The target is a DUF6966 domain-containing protein from Alphaproteobacteria: MKPPNLHPDLVDFMESLTHLEKLLAQHEKGHWLKKVRRVRQIAENSDGYCVQLFLGLYGGMGSFNDLVLDAPASANDLLHRERRRAYELAQVLR

The starting antibody Fv, numbered sequentially along each chain, is: VH: EVQLVQSGAEVKKPGESLKISCKGSGYDFEFSPVGWVRQMPGKGLEWMGYIFTYFQTIRYSEKFKVQVTISADKSISTAYLQWSSLKASDTAMYYCAREKYTSPSTTALDVWGQGTLVTVSS VL: DIVMTQTPLSLSVTPGQPASISCRSSQSLAGDGGGNALHWYLQKPGQSPQLLIYEASKRASGVPDRFSGSGSGTDFTLKISRVEAEDVGVYYCMQNLQRLSTFGQGTKVEIK

The predicted pose of the binder on its target:
């Protein structure tokens, strides 16, 4: 059985979440990894709740947007770009 | 100094395999995608695809998706473009180029290799 | 695929005179951040291409200020205020929306 066709922006959103998971798995002790992974799992079910859940990670002090990895500058540059990419895609999908 | 150095010119016959290389230096190779561009004799530029080694992401132009294989070996900072069975229509100049982000979702090809001329003839 | 159409395909220019190249896309190249995923490259005779303009209007490092880019959405222009002998070659626009790229056909610029 073929998977259903997904909106291109949702496919790109899931890709960006997968990239964030890789960065978090290599450089973070699991707190944010668990949250991002859950968002991707919900997105895989074509459940629009994934967008609300993802945007919720950006609220308050100590939010996902404040995260800096104990990692080389190159890895943190990627984190910044992927967070921004995922955020922009979530806004489109809202 | 950021550089991309490509393997030398190739003369091949139809049906032969080929793997050409693009070695990067002067930057963190795995943290920037490497794109491949074809230029047939006397023709314009055609984007073929890219590899982003850190994320293990490979994307192809639809035109080239089944014609070539893009790969990399990060331990030697080298990207590859490969054919399993060359055709005469594969005769072209092939460039690699580094992709530099200009926005979160957009890159430009800011550093180019010198090109590898591939000639496929009977 | 997003189709990129350049006009003219060929241009002969008297040295010191302006030149203008048009590039149109089949879809808007505006991203959600407001930027345009449109870049310009120059390939001089016998050389590899080089980045000239990125994000529609920003000059790459080392590019003279006689080169300027403008436009947004689907309609973009590259201008050379005073063409010099070293500017001969083929100019390409390229879209890179979502990092899937397409080049225009190219515009050959020659000196009369």
């Amino acid at each position: 059985m073929k998977p259903p066709n997904l909106h291109p922006d949702l496919v790109d959103f899931m890709e960006s979440l997968t990239h964030l998971e890789k960065l978090l798995a290599q450089h973070e002790k699991g707190h944010w990894l668990k949250k991002v992974r859950r968002v991707r799992q919900i997105a895989e079910n074509s459940d629009g709740y994934c967008v609300q859940l993802f945007l919720g990670l950006y609220g308050g002090m100590g939010s996902f947007n404040d995260l800096v990895l104990d990692a080389p500058a190159s890895a943190n540059d990627l984190l910044h770009r992927e967070r921004r990419r995922a955020y922009e895609l979530a806004q489109v999908l809202r | 100094e950021v550089q991309l150095v490509q393997s030398g010119a190739e003369v091949k016959k139809p049906g032969e395999s080929l793997k050409i290389s693009c070695k990067g230096s002067g930057y963190d190779f795995e943290f920037s995608p490497v794109g491949w561009v074809r230029q047939m004799p006397g023709k314009g530029l055609e984007w073929m695809g890219y590899i982003f080694t850190y994320f293990q992401t490979i994307r192809y132009s639809e035109k080239f998706k089944v014609q070539v294989t893009i790969s990399a070996d990060k331990s030697i900072s080298t990207a590859y473009l490969q054919w399993s069975s060359l055709k005469a229509s594969d005769t072209a100049m092939y460039y690699c180029a580094r992709e530099k982000y200009t926005s979160p979702s957009t890159t430009a090809l800011d550093v180019w290799g010198q090109g590898t001329l591939v000639t496929v003839s009977s | 695929d997003i189709v990129m159409t350049q006009t003219p395909l060929s241009l002969s220019v008297t040295p010191g005179q302006p030149a203008s190249i048009s590039c149109r896309s089949s879809q808007s190249l505006a991203g959600d951040g407001g930027g345009n995923a449109l870049h310009w490259y120059l390939q001089k005779p016998g050389q590899s291409p080089q980045l000239l303009i990125y994000e529609a209007s920003k000059r790459a490092s080392g590019v003279p200020d006689r080169f300027s880019g403008s436009g947004s959405g689907t309609d973009f222009t590259l201008k050379i205020s005073r063409v010099e002998a070293e500017d001969v070659g083929v100019y390409y626009c390229m879209q890179n929306l979502q990092r899937l790229s397409t080049f225009g056909q190219g515009t050959k610029v020659e000196i009369k």

Every structure and every effect on binding described here is a computed prediction, not a measurement.

## Step 1: VH 28

The model suggests that changing VH aspartate 28 to histidine lowers affinity. VH Asp28 only grazes the target's Ser74, and the variant cannot be placed reliably, so the contacts do not explain the loss. The starting design remains the incumbent, the best so far.

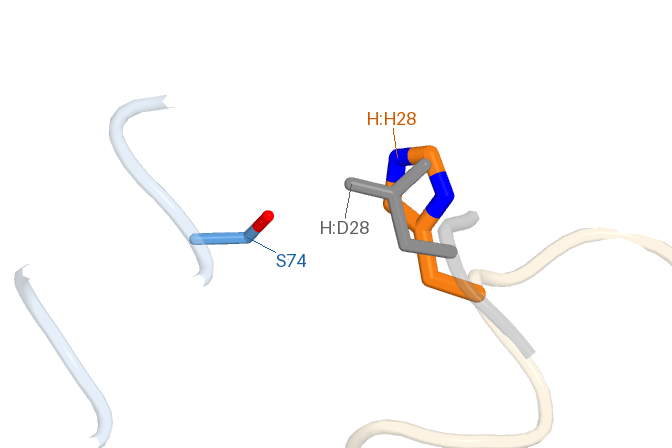
VH aspartate 28 to histidine beside target Ser74, with the old side chain gray, the new one orange and target residues blue. Dashes in these pictures mark polar contacts in a single prediction; the discussion ignores those that don't recur across predictions.

## Step 2: VH 52 and 55

For VH phenylalanine 52 to tryptophan with phenylalanine 55 to threonine, the predicted effect is strongly unfavorable. Both original rings rest on target Leu78, and VH Phe55 also covers target His19, Leu23 and Glu82. No credible complex emerges. Enlarging one ring and removing the other probably spoils their fit, though neither substitution can be singled out.

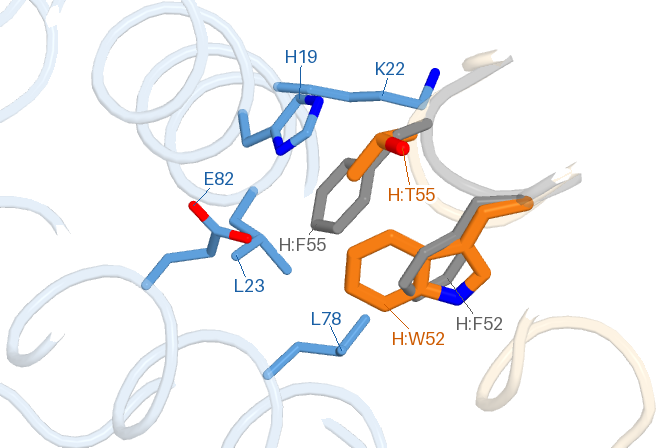
VH phenylalanine 52 to tryptophan and phenylalanine 55 to threonine, overlaid on the incumbent's pose near target Leu23 and Leu78.

## Step 3: VH 54

Once VH tyrosine 54 is changed to tryptophan, the modelled interaction is severely undermined. The tyrosine lies against target Leu23 and Leu78 and hydrogen-bonds to Gln26. Tryptophan yields no dependable pose, so extra aromatic surface apparently does not help here.

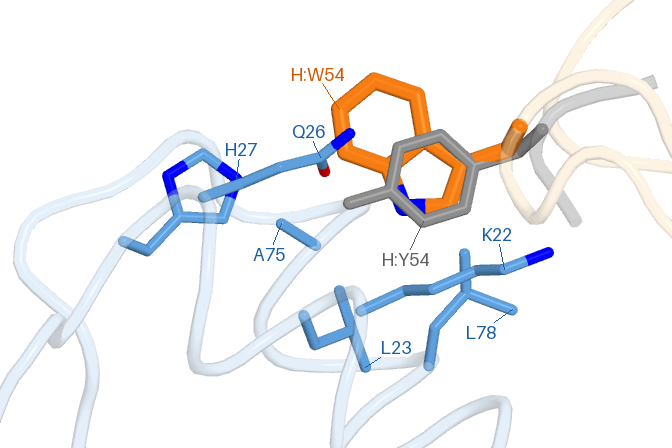
VH tyrosine 54 to tryptophan near target Leu23, Gln26 and Leu78.

## Step 4: VH 57

Relative to the incumbent, VH threonine 57 to valine seems to leave predicted complex formation about the same. Valine has threonine's shape without its hydroxyl, so a hydrogen bond to target His19 fades to a glancing contact. That bond looks dispensable, but the incumbent keeps threonine.

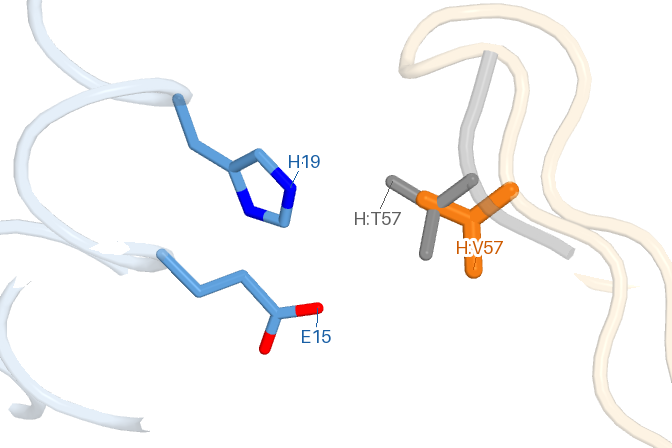
VH threonine 57 to valine near target Glu15 and His19.

## Step 5: VH 105 and VL 31

Pairing VH serine 105 to arginine with VL glycine 31 to tryptophan is worth a look, because it greatly improves predicted binding. The serine only skims target Arg85 and Glu88. Arginine reaches farther, packing against target Glu88 and Leu89 and forming a salt bridge with that glutamate, despite the positive Arg85 nearby. VL Trp31 brushes target Glu88, where glycine had no lasting contact.

Elsewhere, VL Gln98 gains packing on target Pro8, and VL Arg99 a backbone hydrogen bond to target Asp12. The two substitutions cannot be credited separately, and both enter the incumbent.

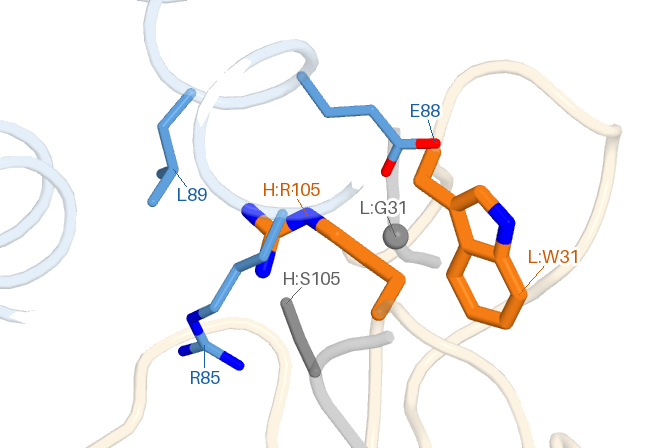
VH serine 105 to arginine and VL glycine 31 to tryptophan near target Arg85, Glu88 and Leu89.

## Step 6: VL 97

The model suggests that VL leucine 97 to lysine leaves affinity lower than before. Leucine lightly touches target Asp12 and Arg85, whereas lysine finds no stable partner. Other contacts shift, including a lost hydrogen bond from VH Tyr50 to target Glu15, so the cost may be indirect.

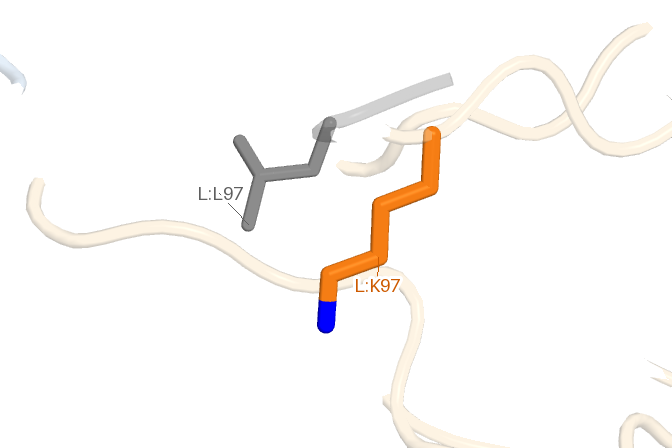
VL leucine 97 to lysine, with no target residue close enough to draw.

## Step 7: VH 54

For VH tyrosine 54 to phenylalanine, the computed effect is strongly unfavorable. In this incumbent, tyrosine packs against target Leu23 and Leu78 and hydrogen-bonds to His27. Removing just the hydroxyl leaves no reliable pose. The group seems important, although that particular bond need not be the reason.

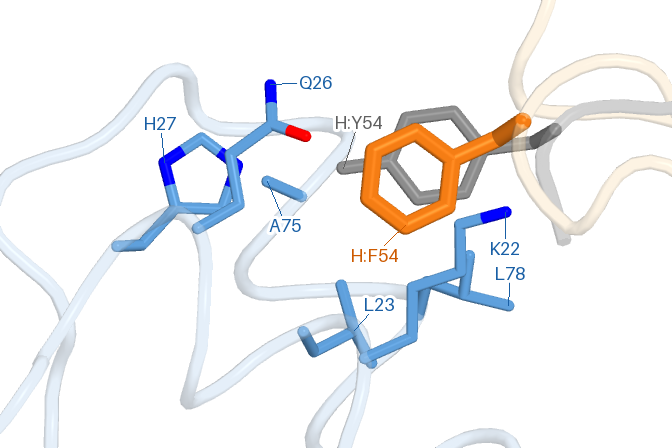
VH tyrosine 54 to phenylalanine near target Leu23, His27 and Leu78.

## Step 8: VH 57

Once VH threonine 57 is changed to histidine, the predicted interaction is badly weakened. Threonine nestles against target Glu15 and His19, hydrogen-bonding to the latter, while the variant has no convincing placement. Since valine was tolerated, the site probably suits a small, branched side chain.

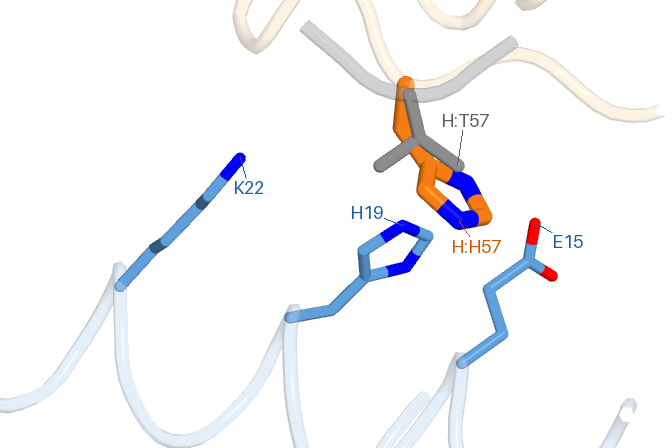
VH threonine 57 to histidine, overlaid on the incumbent's pose near target Glu15 and His19.

## Step 9: VL 99

Relative to the incumbent, VL arginine 99 to histidine is predicted to strongly disfavor complex formation. Histidine keeps the backbone hydrogen bond to target Asp12 and meets Val11, but loses the salt bridge to Glu15. That charge pair plausibly outweighs the arginine's repulsion from target Arg85.

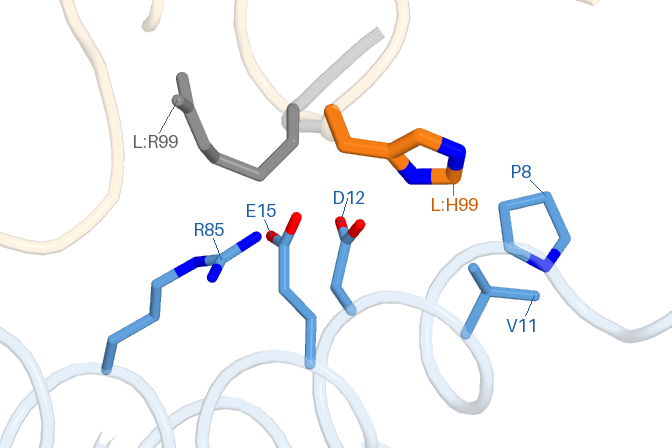
VL arginine 99 to histidine near target Val11, Asp12 and Glu15.

## Step 10: VH 31

VH phenylalanine 31 to threonine deserves a look, because it improves modelled binding. This CDR-H1 position gives up target Ser74, keeps Leu78 and adds a backbone hydrogen bond to Arg81. The smaller residue may let the loops settle differently: VH Phe52 now reaches target His19, and VH Pro104 engages target Arg85.

Threonine is carried forward. The hydrogen bond from VH Tyr54 to target His27 and the salt bridge from VH Arg105 to target Glu88 both disappear, suggesting that neither is essential.

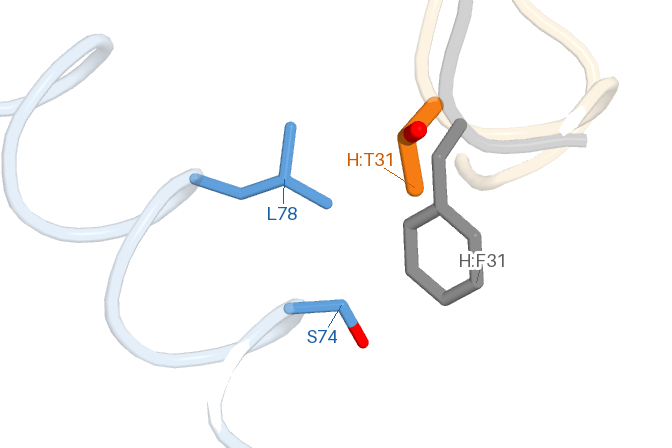
VH phenylalanine 31 to threonine near target Ser74 and Leu78.

## Step 11: VH 32

The model suggests that VH serine 32 to aspartate raises affinity. Serine has no consistent partner, while aspartate forms a salt bridge with target Arg81. Pairing that positive charge likely explains the gain, even as VH Pro104 lets go of target Arg85. Aspartate joins the incumbent.

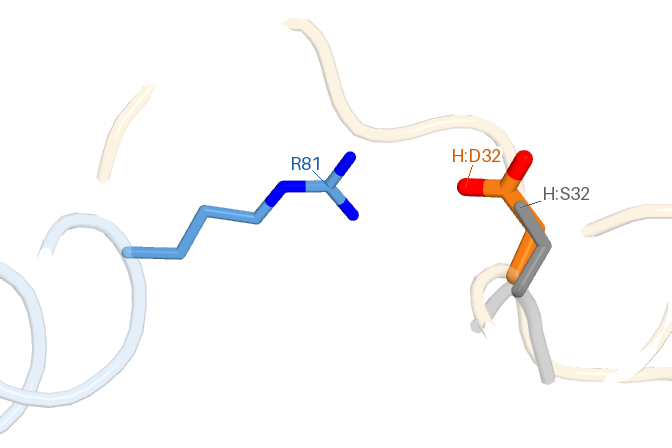
VH serine 32 to aspartate beside target Arg81.

## Step 12: VH 59

For VH arginine 59 to lysine, the expected effect on binding is strongly unfavorable. Arginine forms salt bridges with both Asp12 and Glu15 of the target, whereas lysine scarcely reaches Glu15. Charge alone seems insufficient, perhaps because spanning two carboxylates takes arginine's longer, forked side chain.

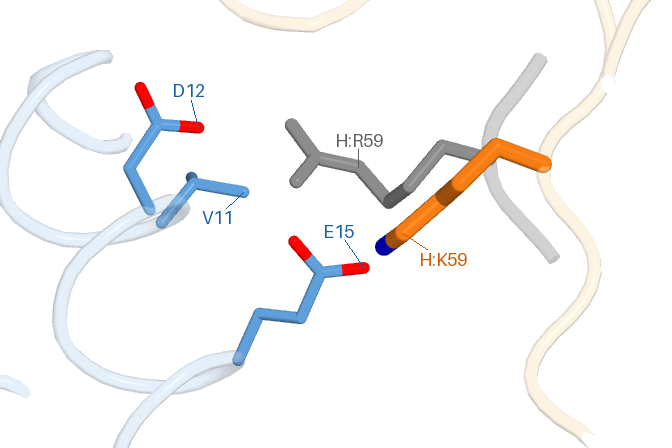
VH arginine 59 to lysine near target Asp12 and Glu15.

## Step 13: VH 55 and 100

Once VH phenylalanine 55 goes to tyrosine and lysine 100 to isoleucine, the computed interaction is sharply undermined. The ring retains target His19, Lys22 and Leu23 but loses Leu78 and Glu82. VH position 100 has no persistent target contact either way, though this step cannot exclude an indirect effect.

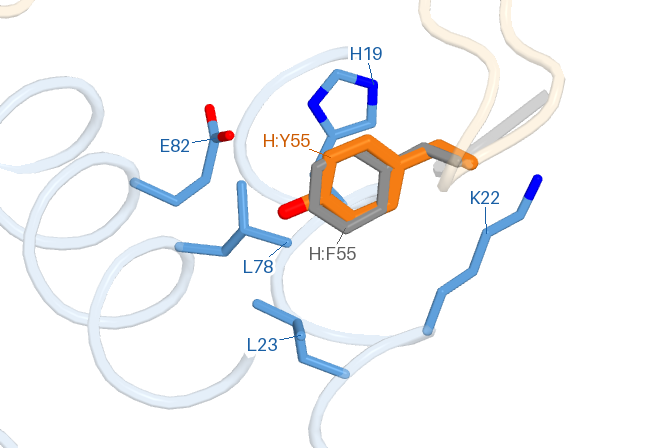
VH phenylalanine 55 to tyrosine in the double variant, near target Leu23, Leu78 and Glu82.

## Step 14: VH 55

Relative to the incumbent, VH phenylalanine 55 to tyrosine alone seems to strongly disfavor the modelled complex. Packing on target Leu78 and Glu82 vanishes again, so this substitution is enough for a large loss. The added hydroxyl probably fits poorly against a close, largely hydrophobic surface.

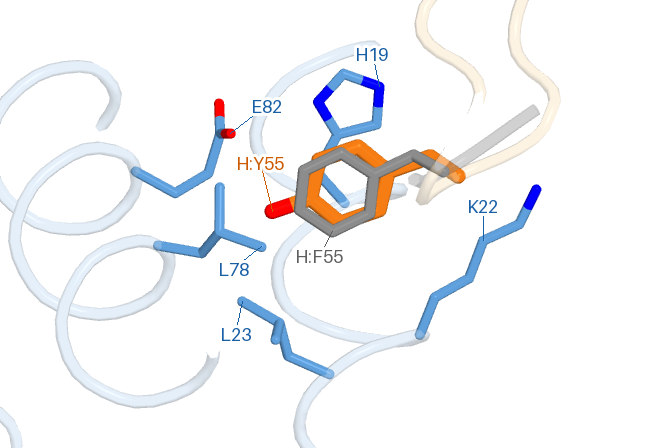
VH phenylalanine 55 to tyrosine near target His19, Leu78 and Glu82.

## Step 15: VH 50 and 59

Combining VH tyrosine 50 to aspartate with arginine 59 to tyrosine merits a look, because it impairs predicted binding. VH Tyr50's hydrogen bond to target Glu15 goes, as do both arginine salt bridges, and neither newcomer holds a contact. Aspartate may also be unwelcome near this acidic patch, but the effects cannot be separated.

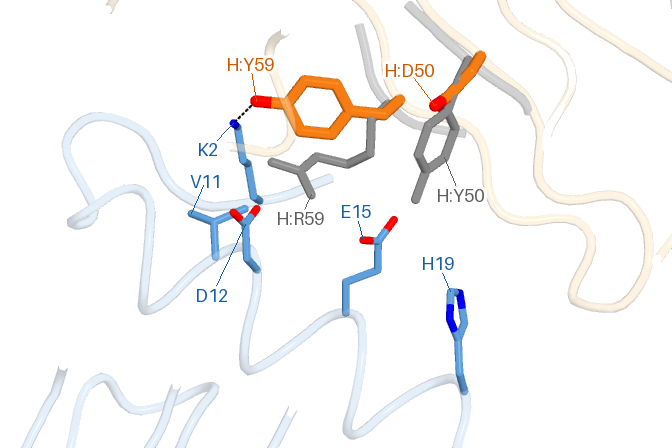
VH tyrosine 50 to aspartate and arginine 59 to tyrosine near target Asp12 and Glu15.

## Step 16: VH 32

The model suggests that VH aspartate 32 to glutamate leaves affinity about where it was. Both acids pair with target Arg81, so charge appears to matter more than length. The incumbent keeps aspartate.

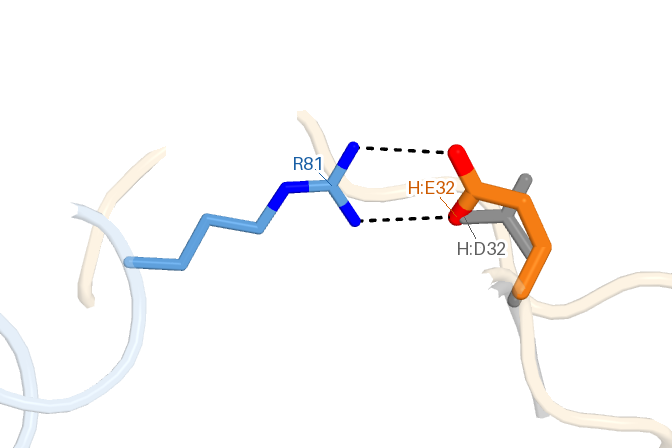
VH aspartate 32 to glutamate beside target Arg81.

## Step 17: VH 54 and VL 97

For VH tyrosine 54 to arginine with VL leucine 97 to glutamine, the predicted effect is strongly unfavorable. The tyrosine covers target Leu23 and Leu78, while the leucine only grazes the target. Putting a charge against those hydrophobic residues could be costly, but with two substitutions and no trustworthy pose, that remains a guess.

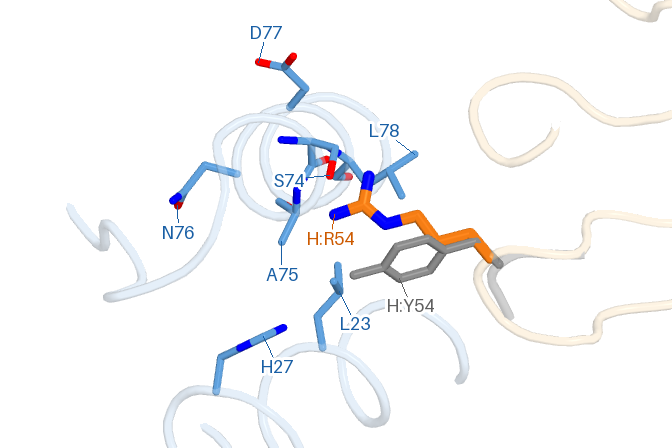
VH tyrosine 54 to arginine, overlaid on the incumbent's pose near target Leu23 and Leu78.

## Step 18: VL 31 and 99

Once VL tryptophan 31 goes to aspartate and arginine 99 to glutamine, the modelled interaction is weakened. Aspartate loses tryptophan's packing on target Glu88. Neutral glutamine rests against target Asp12 but cannot replace the salt bridge to Glu15. Either loss could contribute.

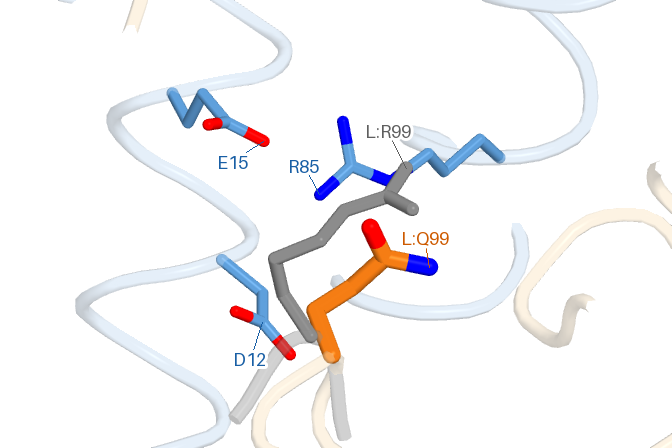
VL arginine 99 to glutamine near target Asp12, Glu15 and Arg85.

## What the predictions favor

The best design comes from step 11 and is predicted to bind far better than the start. It carries VH Thr31, Asp32 and Arg105 together with VL Trp31: VH: EVQLVQSGAEVKKPGESLKISCKGSGYDFETDPVGWVRQMPGKGLEWMGYIFTYFQTIRYSEKFKVQVTISADKSISTAYLQWSSLKASDTAMYYCAREKYTSPRTTALDVWGQGTLVTVSS VL: DIVMTQTPLSLSVTPGQPASISCRSSQSLAWDGGGNALHWYLQKPGQSPQLLIYEASKRASGVPDRFSGSGSGTDFTLKISRVEAEDVGVYYCMQNLQRLSTFGQGTKVEIK

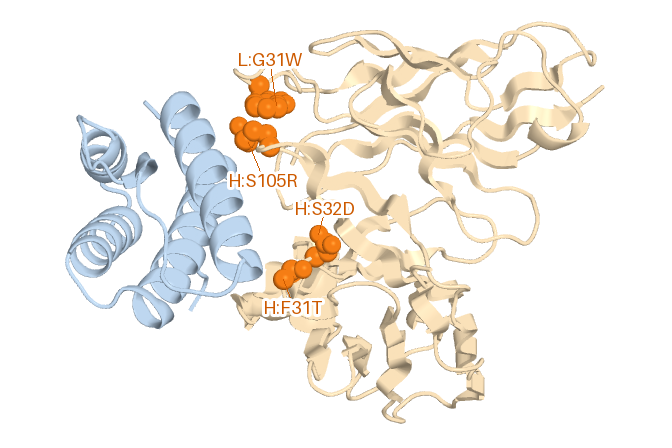
The final complex, with the target pale blue, the binder pale orange and side chains that differ from the start as orange spheres.

The predictions favor a closely fitted aromatic cluster, VH Phe52, Tyr54 and Phe55 in CDR-H2, on the target's helical surface around His19, Leu23 and Leu78. Small residues suit the flanks: threonine at VH 31, and threonine or valine at VH 57.

Around this core, they favor complementary charge. Arginines at VH 59 and VL 99 meet the target's acidic Asp12 and Glu15, with VH Tyr50 adding a hydrogen bond, and either acid at VH 32 pairs with target Arg81. VH Arg105 and VL Trp31, favored as a pair, extend the interface over target Glu88 and Leu89.

The predictions argue against reshaping the aromatic cluster, adding bulk at VH 57, placing lysine at VL 97 or replacing either arginine facing target Glu15. Even conservative substitutions can be costly, whether removing a hydroxyl at VH 54, adding one at VH 55 or using lysine at VH 59.